Q: The target is HupF, a bacterial protein that helps assemble hydrogenase enzymes; the sequence used may be one domain of it. The binder is a nanobody. Residues are numbered sequentially along each chain shown, not by an antibody scheme.
Target sequence: MCLAVPGKIISITGEDPLMRSGKVSFGGVLKNVSLAYVPQAKVGDYAIIHVGFAISLIDEEEAQQTLDDLKKLAS
Starting nanobody: QVQLVESGGGLVQAGGSLRLSCAASGSISSGPGTGWYRQAPGKQRELVATITTLGVITYADSVKGRFTISRDNAKNTVYLQMNSLKPEDTAVYYCRHVQIRGSRLVSYWGQGTQVTVSS
Where does the nanobody sit?

A: In the starting model it covers a patch built from target D16, P17, L18 and M19 on one side and target A36, Y37, P39 and F53 on the other. The patch is mostly greasy, with one acidic residue, D16. Binder R96, in CDR3, forms a salt bridge with D16, and binder Y37, in the framework, hydrogen-bonds to it. CDR2 lies over target Y37, P39, P17 and L18, while P32 in CDR1 and I100 in CDR3 touch target F53. All of this is computed: structures and rankings both come from a structure prediction model, and nobody has measured binding.

Q: Trial 1 is L54G + I100L, one swap in CDR2 and one in CDR3. How does it fare?

A: It ranks lower than the starting design, so the baseline stays. L54 packs against target Y37, and G54 makes no lasting contact. L100 still rests on target F53, as I100 does. Nearby, T53 loses its hydrogen bond to target Y37. A likely factor is that glycine has no side chain to cover that tyrosine, though the two swaps aren't separated.

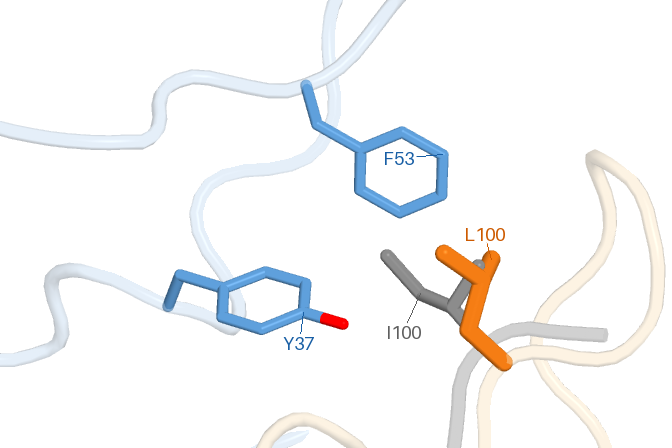
I100L near target Y37 and F53, with the old side chain gray, the new one orange and the target's residues blue; the old binder is laid onto the new pose. In every panel, a dashed line is a polar contact in that particular model; some don't hold up in repeat predictions, and the text doesn't count them.

Q: Trial 2 is V56I + I100W + S103D + S107E. The first is in CDR2, the rest in CDR3.

A: This one is predicted to bind better, and all four swaps enter the baseline. I100 touches only target F53; W100 spreads over target N32, V33, S34, G52 and F53. I56 keeps V56's contact with target P39 and adds target Y37. At 103 the binder's backbone, not the new side chain, now hydrogen-bonds to target N32. E107 grazes target M19 much as S107 does. Tryptophan's large aromatic surface probably helps, but the gain belongs to the group.

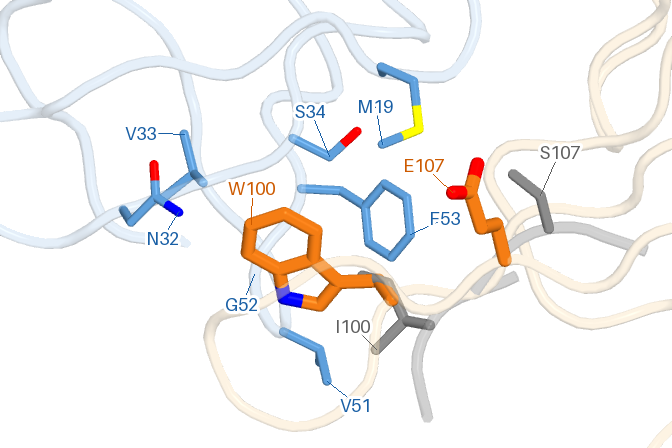
I100W and S107E, with target M19, N32, V33, S34, V51, G52 and F53.

Q: Trial 3 is T52V + T58I, both in CDR2.

A: It ranks far lower, and the baseline is kept. T52 packs on target Y37 and T58 on target P17. The model can't place the variant with confidence, so its new contacts are unknown. Both swaps trade a hydroxyl for plain hydrocarbon, but nothing here shows whether that is the cause, or which swap matters more.

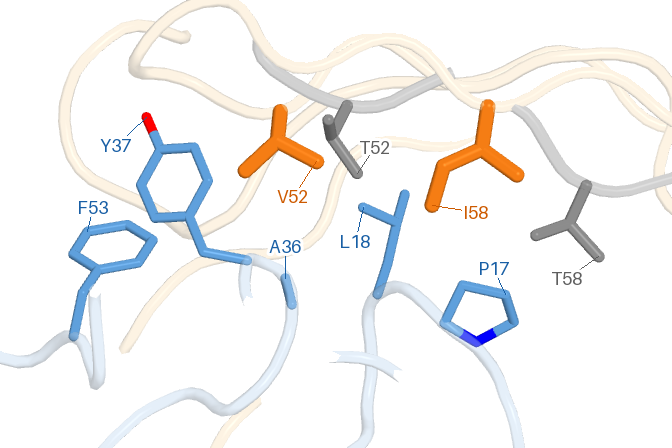
T52V and T58I, with target P17, L18, A36, Y37 and F53.

Q: Trial 4 is T50G + W100Y, in CDR2 and CDR3.

A: By the model, it is much less likely to bind, and neither swap is carried forward. T50 packs on target L18, and W100 covers the stretch from target N32 to S34 plus G52 and F53. No trustworthy pose comes back for the variant. Tyrosine is aromatic too, but smaller than tryptophan, so it may cover less of that surface. How much G50 contributes is unclear.

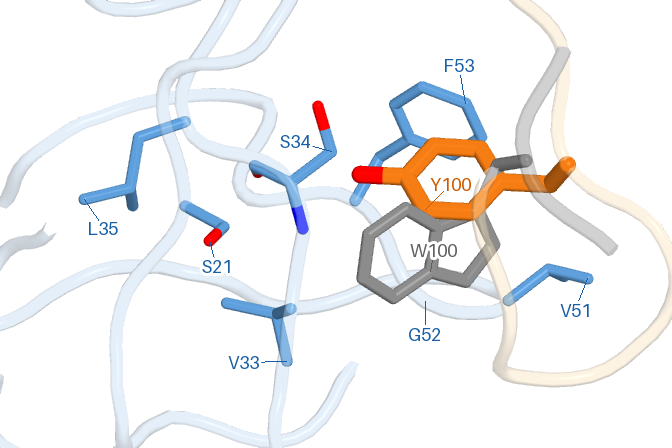
W100Y, with the variant laid onto the earlier design's pose, near target S21, V33, S34, L35, V51, G52 and F53.

Q: Trial 5 is L54R + R96K, in CDR2 and CDR3.

A: It ranks higher, and both swaps join the baseline. R54 still packs on target Y37, as L54 does, and its side chain also hydrogen-bonds to the backbone of target I55. K96 keeps the salt bridge to target D16 but gives up R96's packing on target M19, which E107 now takes over. E107 also ends up near D16, a like charge. The extra bond from R54 is a plausible source of the gain, though the trial doesn't isolate it.

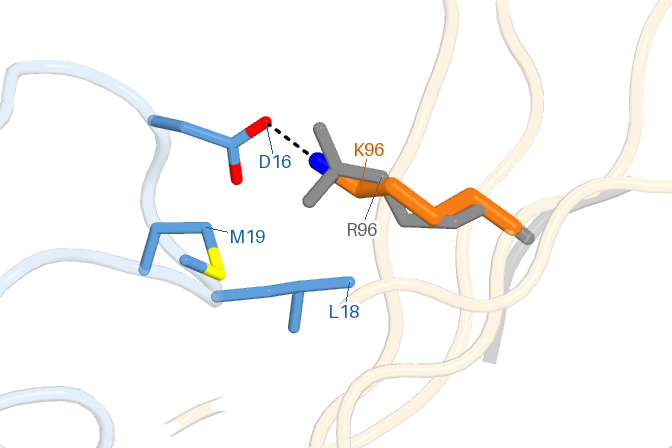
R96K, with target D16, L18 and M19.

Q: Trial 6 is G31L + G33F, both in CDR1.

A: The predicted effect is a large loss, so the baseline doesn't change. G31 sits lightly against target Y37 and F53, and G33 lightly against target L18. With leucine and phenylalanine there, the model no longer settles on a reliable pose. Bulky side chains may crowd a loop that lies this close to the target, but that is a guess from size alone.

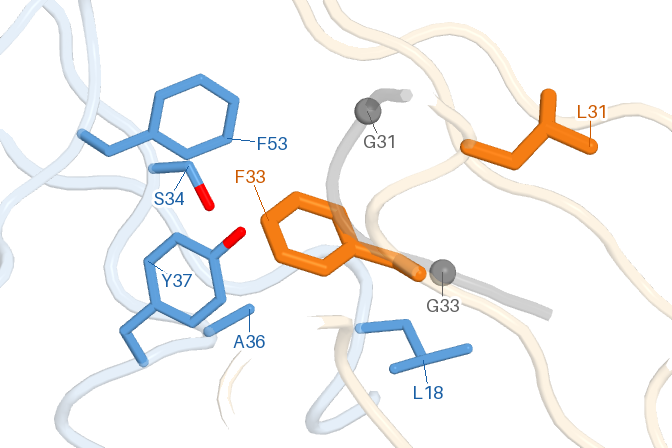
G31L and G33F, with target L18, S34, A36, Y37 and F53.

Q: Trial 7 is T34I + R54E, in CDR1 and CDR2.

A: It is predicted to bind far worse, and the baseline holds. Here the pose is readable. E54 still packs on target Y37, but the hydrogen bond from R54's side chain to the backbone of target I55 is gone. I34 brushes target L18 just as T34 does, while neighboring P32 loses its contact with L18. The missing bond probably accounts for part of the drop; I34's share is unknown.

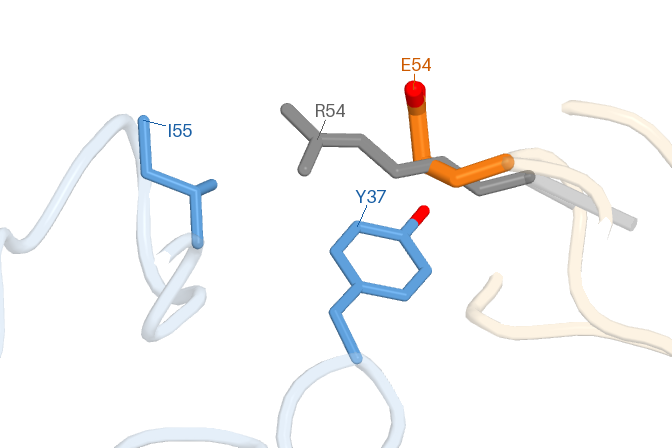
R54E, with target Y37 and I55.

Q: Trial 8 is P32W + G35F, both in CDR1.

A: It ranks far below the baseline, and neither swap is kept. P32 packs on target L18 and F53, and G35 only grazes L18. The variant has no dependable pose to compare. Both new side chains are large aromatics, and there may simply not be room for them, but the pair can't be split.

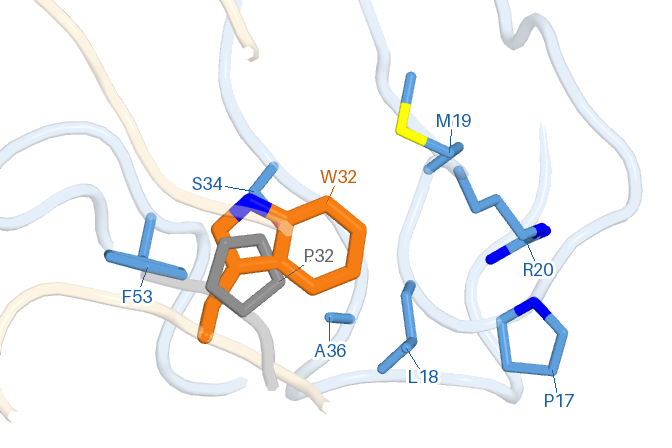
P32W, with the variant laid onto the earlier design's pose, near target P17, L18, M19, R20, S34, A36 and F53.

Q: Trial 9 is G31S + G35I + T50L + W100Y: two swaps in CDR1, one in CDR2, one in CDR3.

A: The model again makes binding much less likely, and the baseline remains. G31 and G35 have only light contact with the target, T50 packs on target L18, and W100 lies on target S34, G52 and F53. The variant's own contacts can't be read. W100Y comes with a change at 50 here, as it does in trial 4, so tyrosine is never tested alone. Its smaller ring system remains a reasonable suspect.

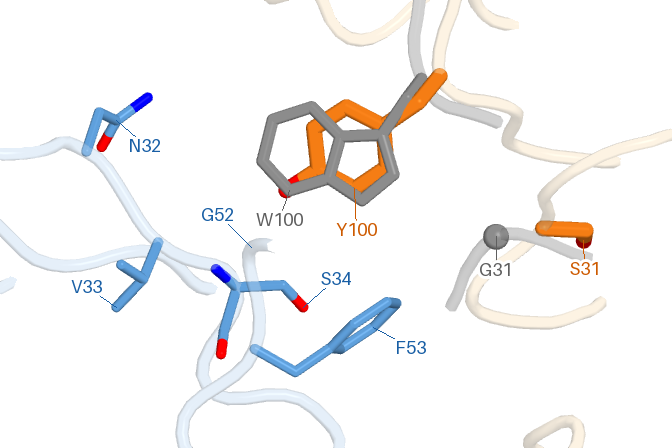
G31S and W100Y, with the variant laid onto the earlier design's pose, near target N32, V33, S34, G52 and F53.

Q: Trial 10 is V98Y + E107M, both in CDR3.

A: It falls far below the baseline, which stays in place. V98 packs on target L18 and M19. E107 packs on M19 too, while sitting near the like charge of target D16. Methionine would remove that clash of charges, yet the pair still fares badly, with no firm pose to explain it. One possibility is that tyrosine is too big for valine's place.

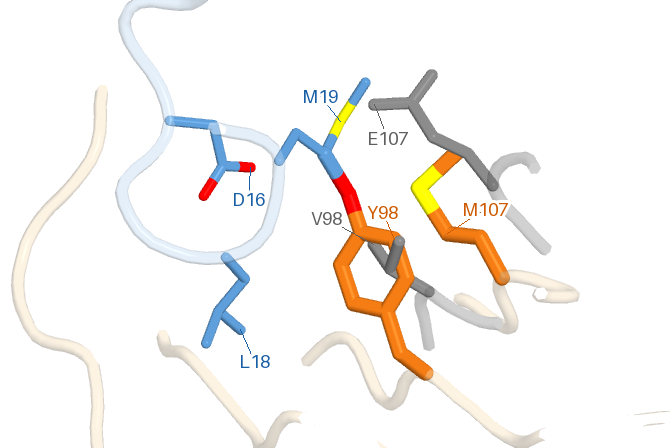
V98Y and E107M, with target D16, L18 and M19.

Q: Trial 11 is G35S + T58G, in CDR1 and CDR2.

A: It is predicted to bind much worse, so both positions revert. G35 is barely in contact with target L18, while T58 packs on target P17. Glycine has no side chain with which to replace that packing, which may matter. The model offers no confident placement, so the effect of S35 can't be judged.

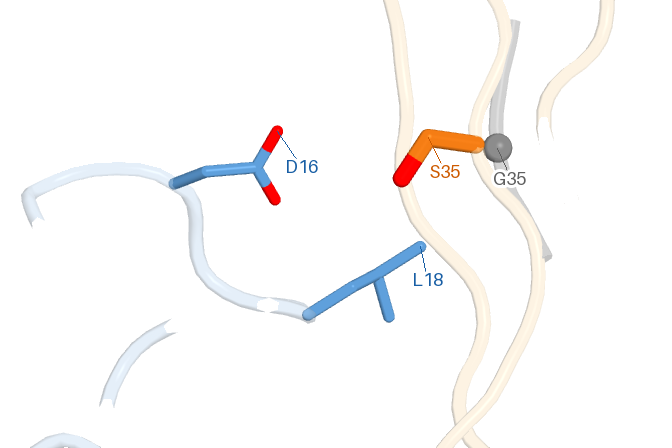
G35S, with the variant laid onto the earlier design's pose, near target D16 and L18.

Q: Trial 12 is G33A + T53V, in CDR1 and CDR2.

A: The ranking drops sharply, and the baseline is unchanged. A33 gains real packing on target L18. V53 packs on target Y37 but loses the hydrogen bond that T53 makes to it, since valine's side chain has no polar group. P32 also moves off target L18 and F53 and onto target A36 and Y37. The lost bond is a likely contributor, though the shift around P32 may count as well.

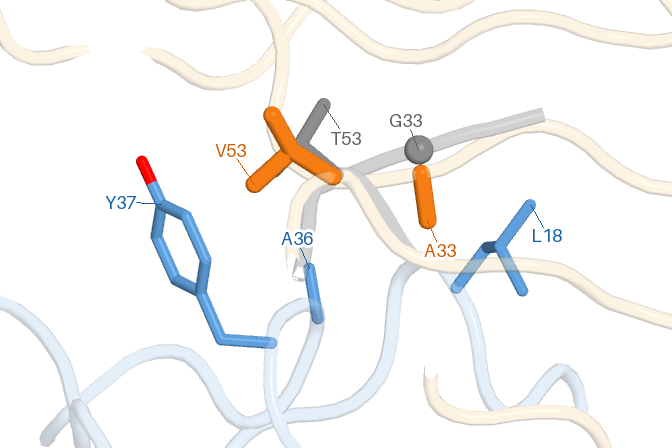
G33A and T53V, with the old binder laid onto the new pose, near target L18, A36 and Y37.

Q: Trial 13 is T50I + D103T, in CDR2 and CDR3.

A: It ranks far lower, and the baseline keeps T50 and D103. T50 packs on target L18; D103 is only in marginal contact with target N32. Isoleucine is greasy, as L18 is, so a loss this large isn't obvious from the chemistry, and without a reliable pose the contacts don't explain it.

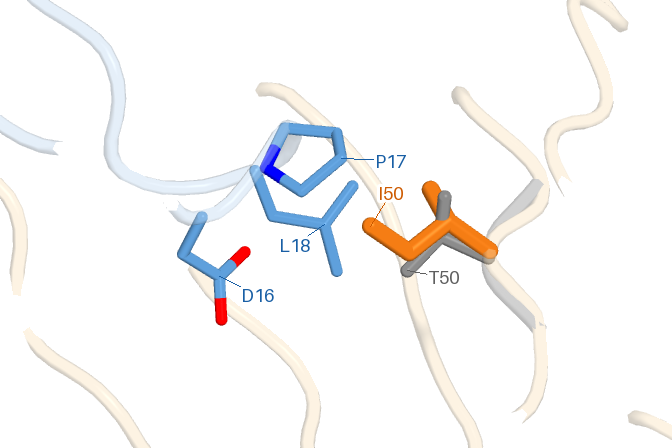
T50I, with the variant laid onto the earlier design's pose, near target D16, P17 and L18.

Q: Trial 14 is G33Y + R54K + T58P + K96S: one swap in CDR1, two in CDR2, one in CDR3.

A: By the model, this is far less likely to bind, and none of the four is kept. The baseline has K96 in a salt bridge with target D16, R54 bonded to the backbone of target I55, and T58 packed on target P17. Serine carries no charge, so it can't keep the salt bridge, which is probably one cause among several. The pose is too uncertain to say more.

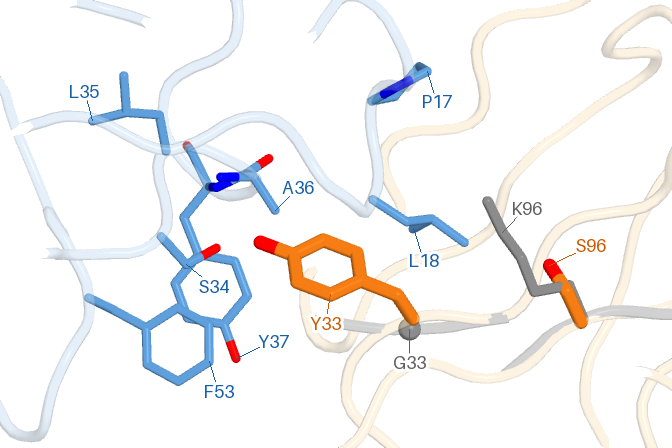
G33Y and K96S, with the variant laid onto the earlier design's pose, near target P17, L18, S34, L35, A36, Y37 and F53.

Q: Trial 15 is I28T + L105P, in CDR1 and CDR3.

A: It ranks higher, and both swaps enter the baseline. Neither makes a new contact of its own: position 28 doesn't touch the target before or after, and P105 packs on target M19 just as L105 does. The changes are around them. W100 now also reaches target S21 and N32, and E107 is no longer close to target D16. Easing that repulsion may help, but which swap brings it about is unclear.

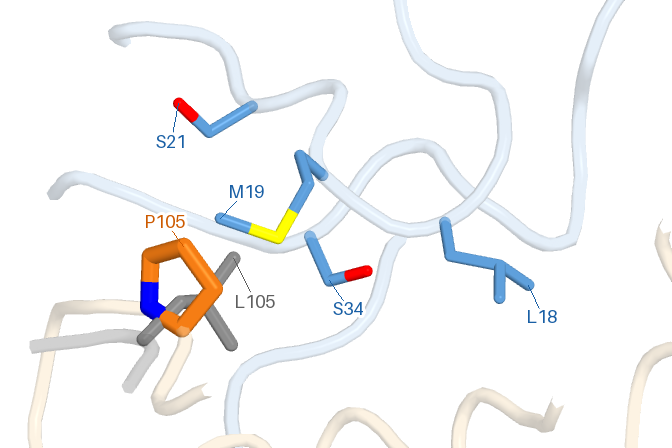
L105P, with target L18, M19, S21 and S34.

Q: Trial 16 is R54L + W100I + D103S + P105L, one in CDR2 and three in CDR3. Each restores the starting residue.

A: It is predicted to bind worse, so the baseline stands. L54 keeps target Y37 but loses target I55. I100 holds only target G52 and F53, where W100 also covers target S21, N32, V33 and S34 and hydrogen-bonds to the backbone of G52. The backbone bond from 103 to target N32 disappears, while L105 still packs on target M19. Isoleucine's smaller surface probably explains some of the loss.

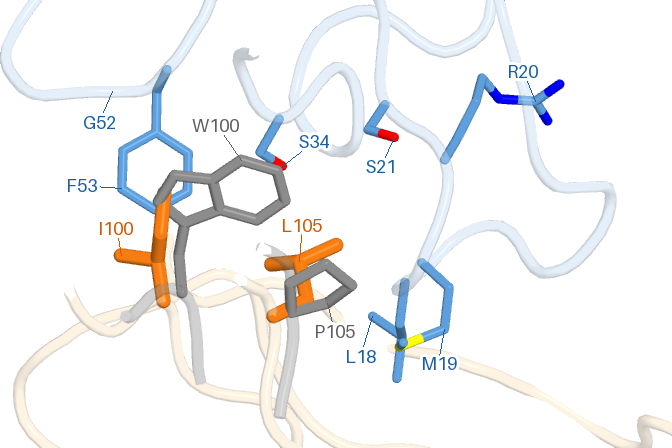
W100I and P105L, with target L18, M19, R20, S21, S34, G52 and F53.

Q: Trial 17 is V98A + V106E, both in CDR3.

A: It ranks far lower, and the baseline is unchanged. V98 packs on target L18 and M19; the smaller A98 keeps L18 only. Position 106 touches nothing on the target in either version. W100 shifts as well, losing target S21 and N32 and gaining target Y37. Alanine's lost packing is a likely part of the drop, but E106 can't be cleared.

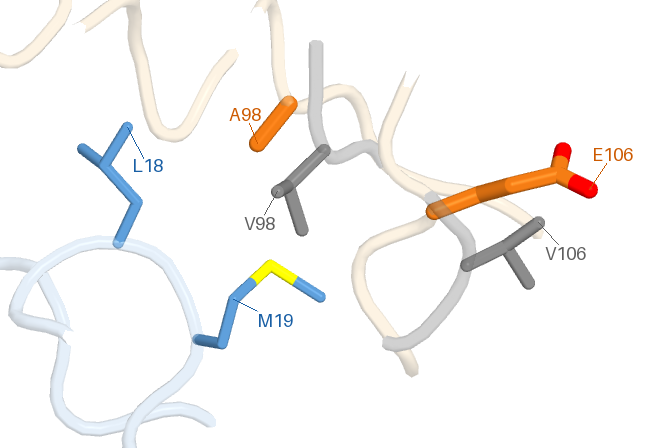
V98A and V106E, with target L18 and M19.

Q: Which design comes out on top?

A: The one from trial 15. It is predicted to bind far better than the starting design, with a confidently modelled interface, and it differs by I28T, L54R, V56I, R96K, I100W, S103D, L105P and S107E.
Best design: QVQLVESGGGLVQAGGSLRLSCAASGSTSSGPGTGWYRQAPGKQRELVATITTRGIITYADSVKGRFTISRDNAKNTVYLQMNSLKPEDTAVYYCKHVQWRGDRPVEYWGQGTQVTVSS

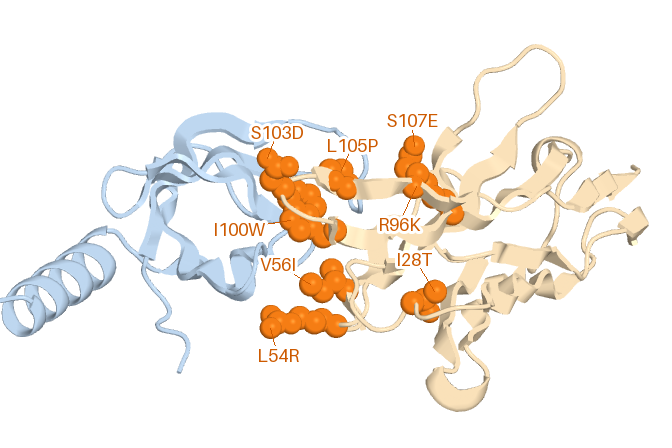
The whole complex, with the target pale blue, the binder pale orange and the side chains that differ from the start shown as orange spheres.

Q: What does this target want from a binder?

A: The predictions favor a broad aromatic side chain at 100, lying across target F53, G52 and the strand from N32 to S34. Tryptophan arrives with a gain, and every trial that replaces it ranks lower, though always alongside other swaps. At 96 they favor a positive charge facing target D16: arginine and lysine both make the salt bridge, and serine appears only in a failing group.

At 54, arginine packs on target Y37 and bonds to the backbone of target I55. Glycine, glutamate, lysine and a return to leucine all sit in lower-ranked trials. T53 suits target Y37 through its hydrogen bond, and isoleucine at 56 adds packing on Y37 and P39. Valine at 98 fits target L18 and M19; tyrosine and alanine both come with large losses.

The threonines at 50, 52 and 58 are best left alone, since every trial that changes one ranks far lower, even when the newcomer is greasy. The same caution covers P32 and the glycines at 31, 33 and 35, where small and large replacements alike appear in failing groups. Because nearly every trial mixes swaps, these are leanings rather than proven rules for single residues.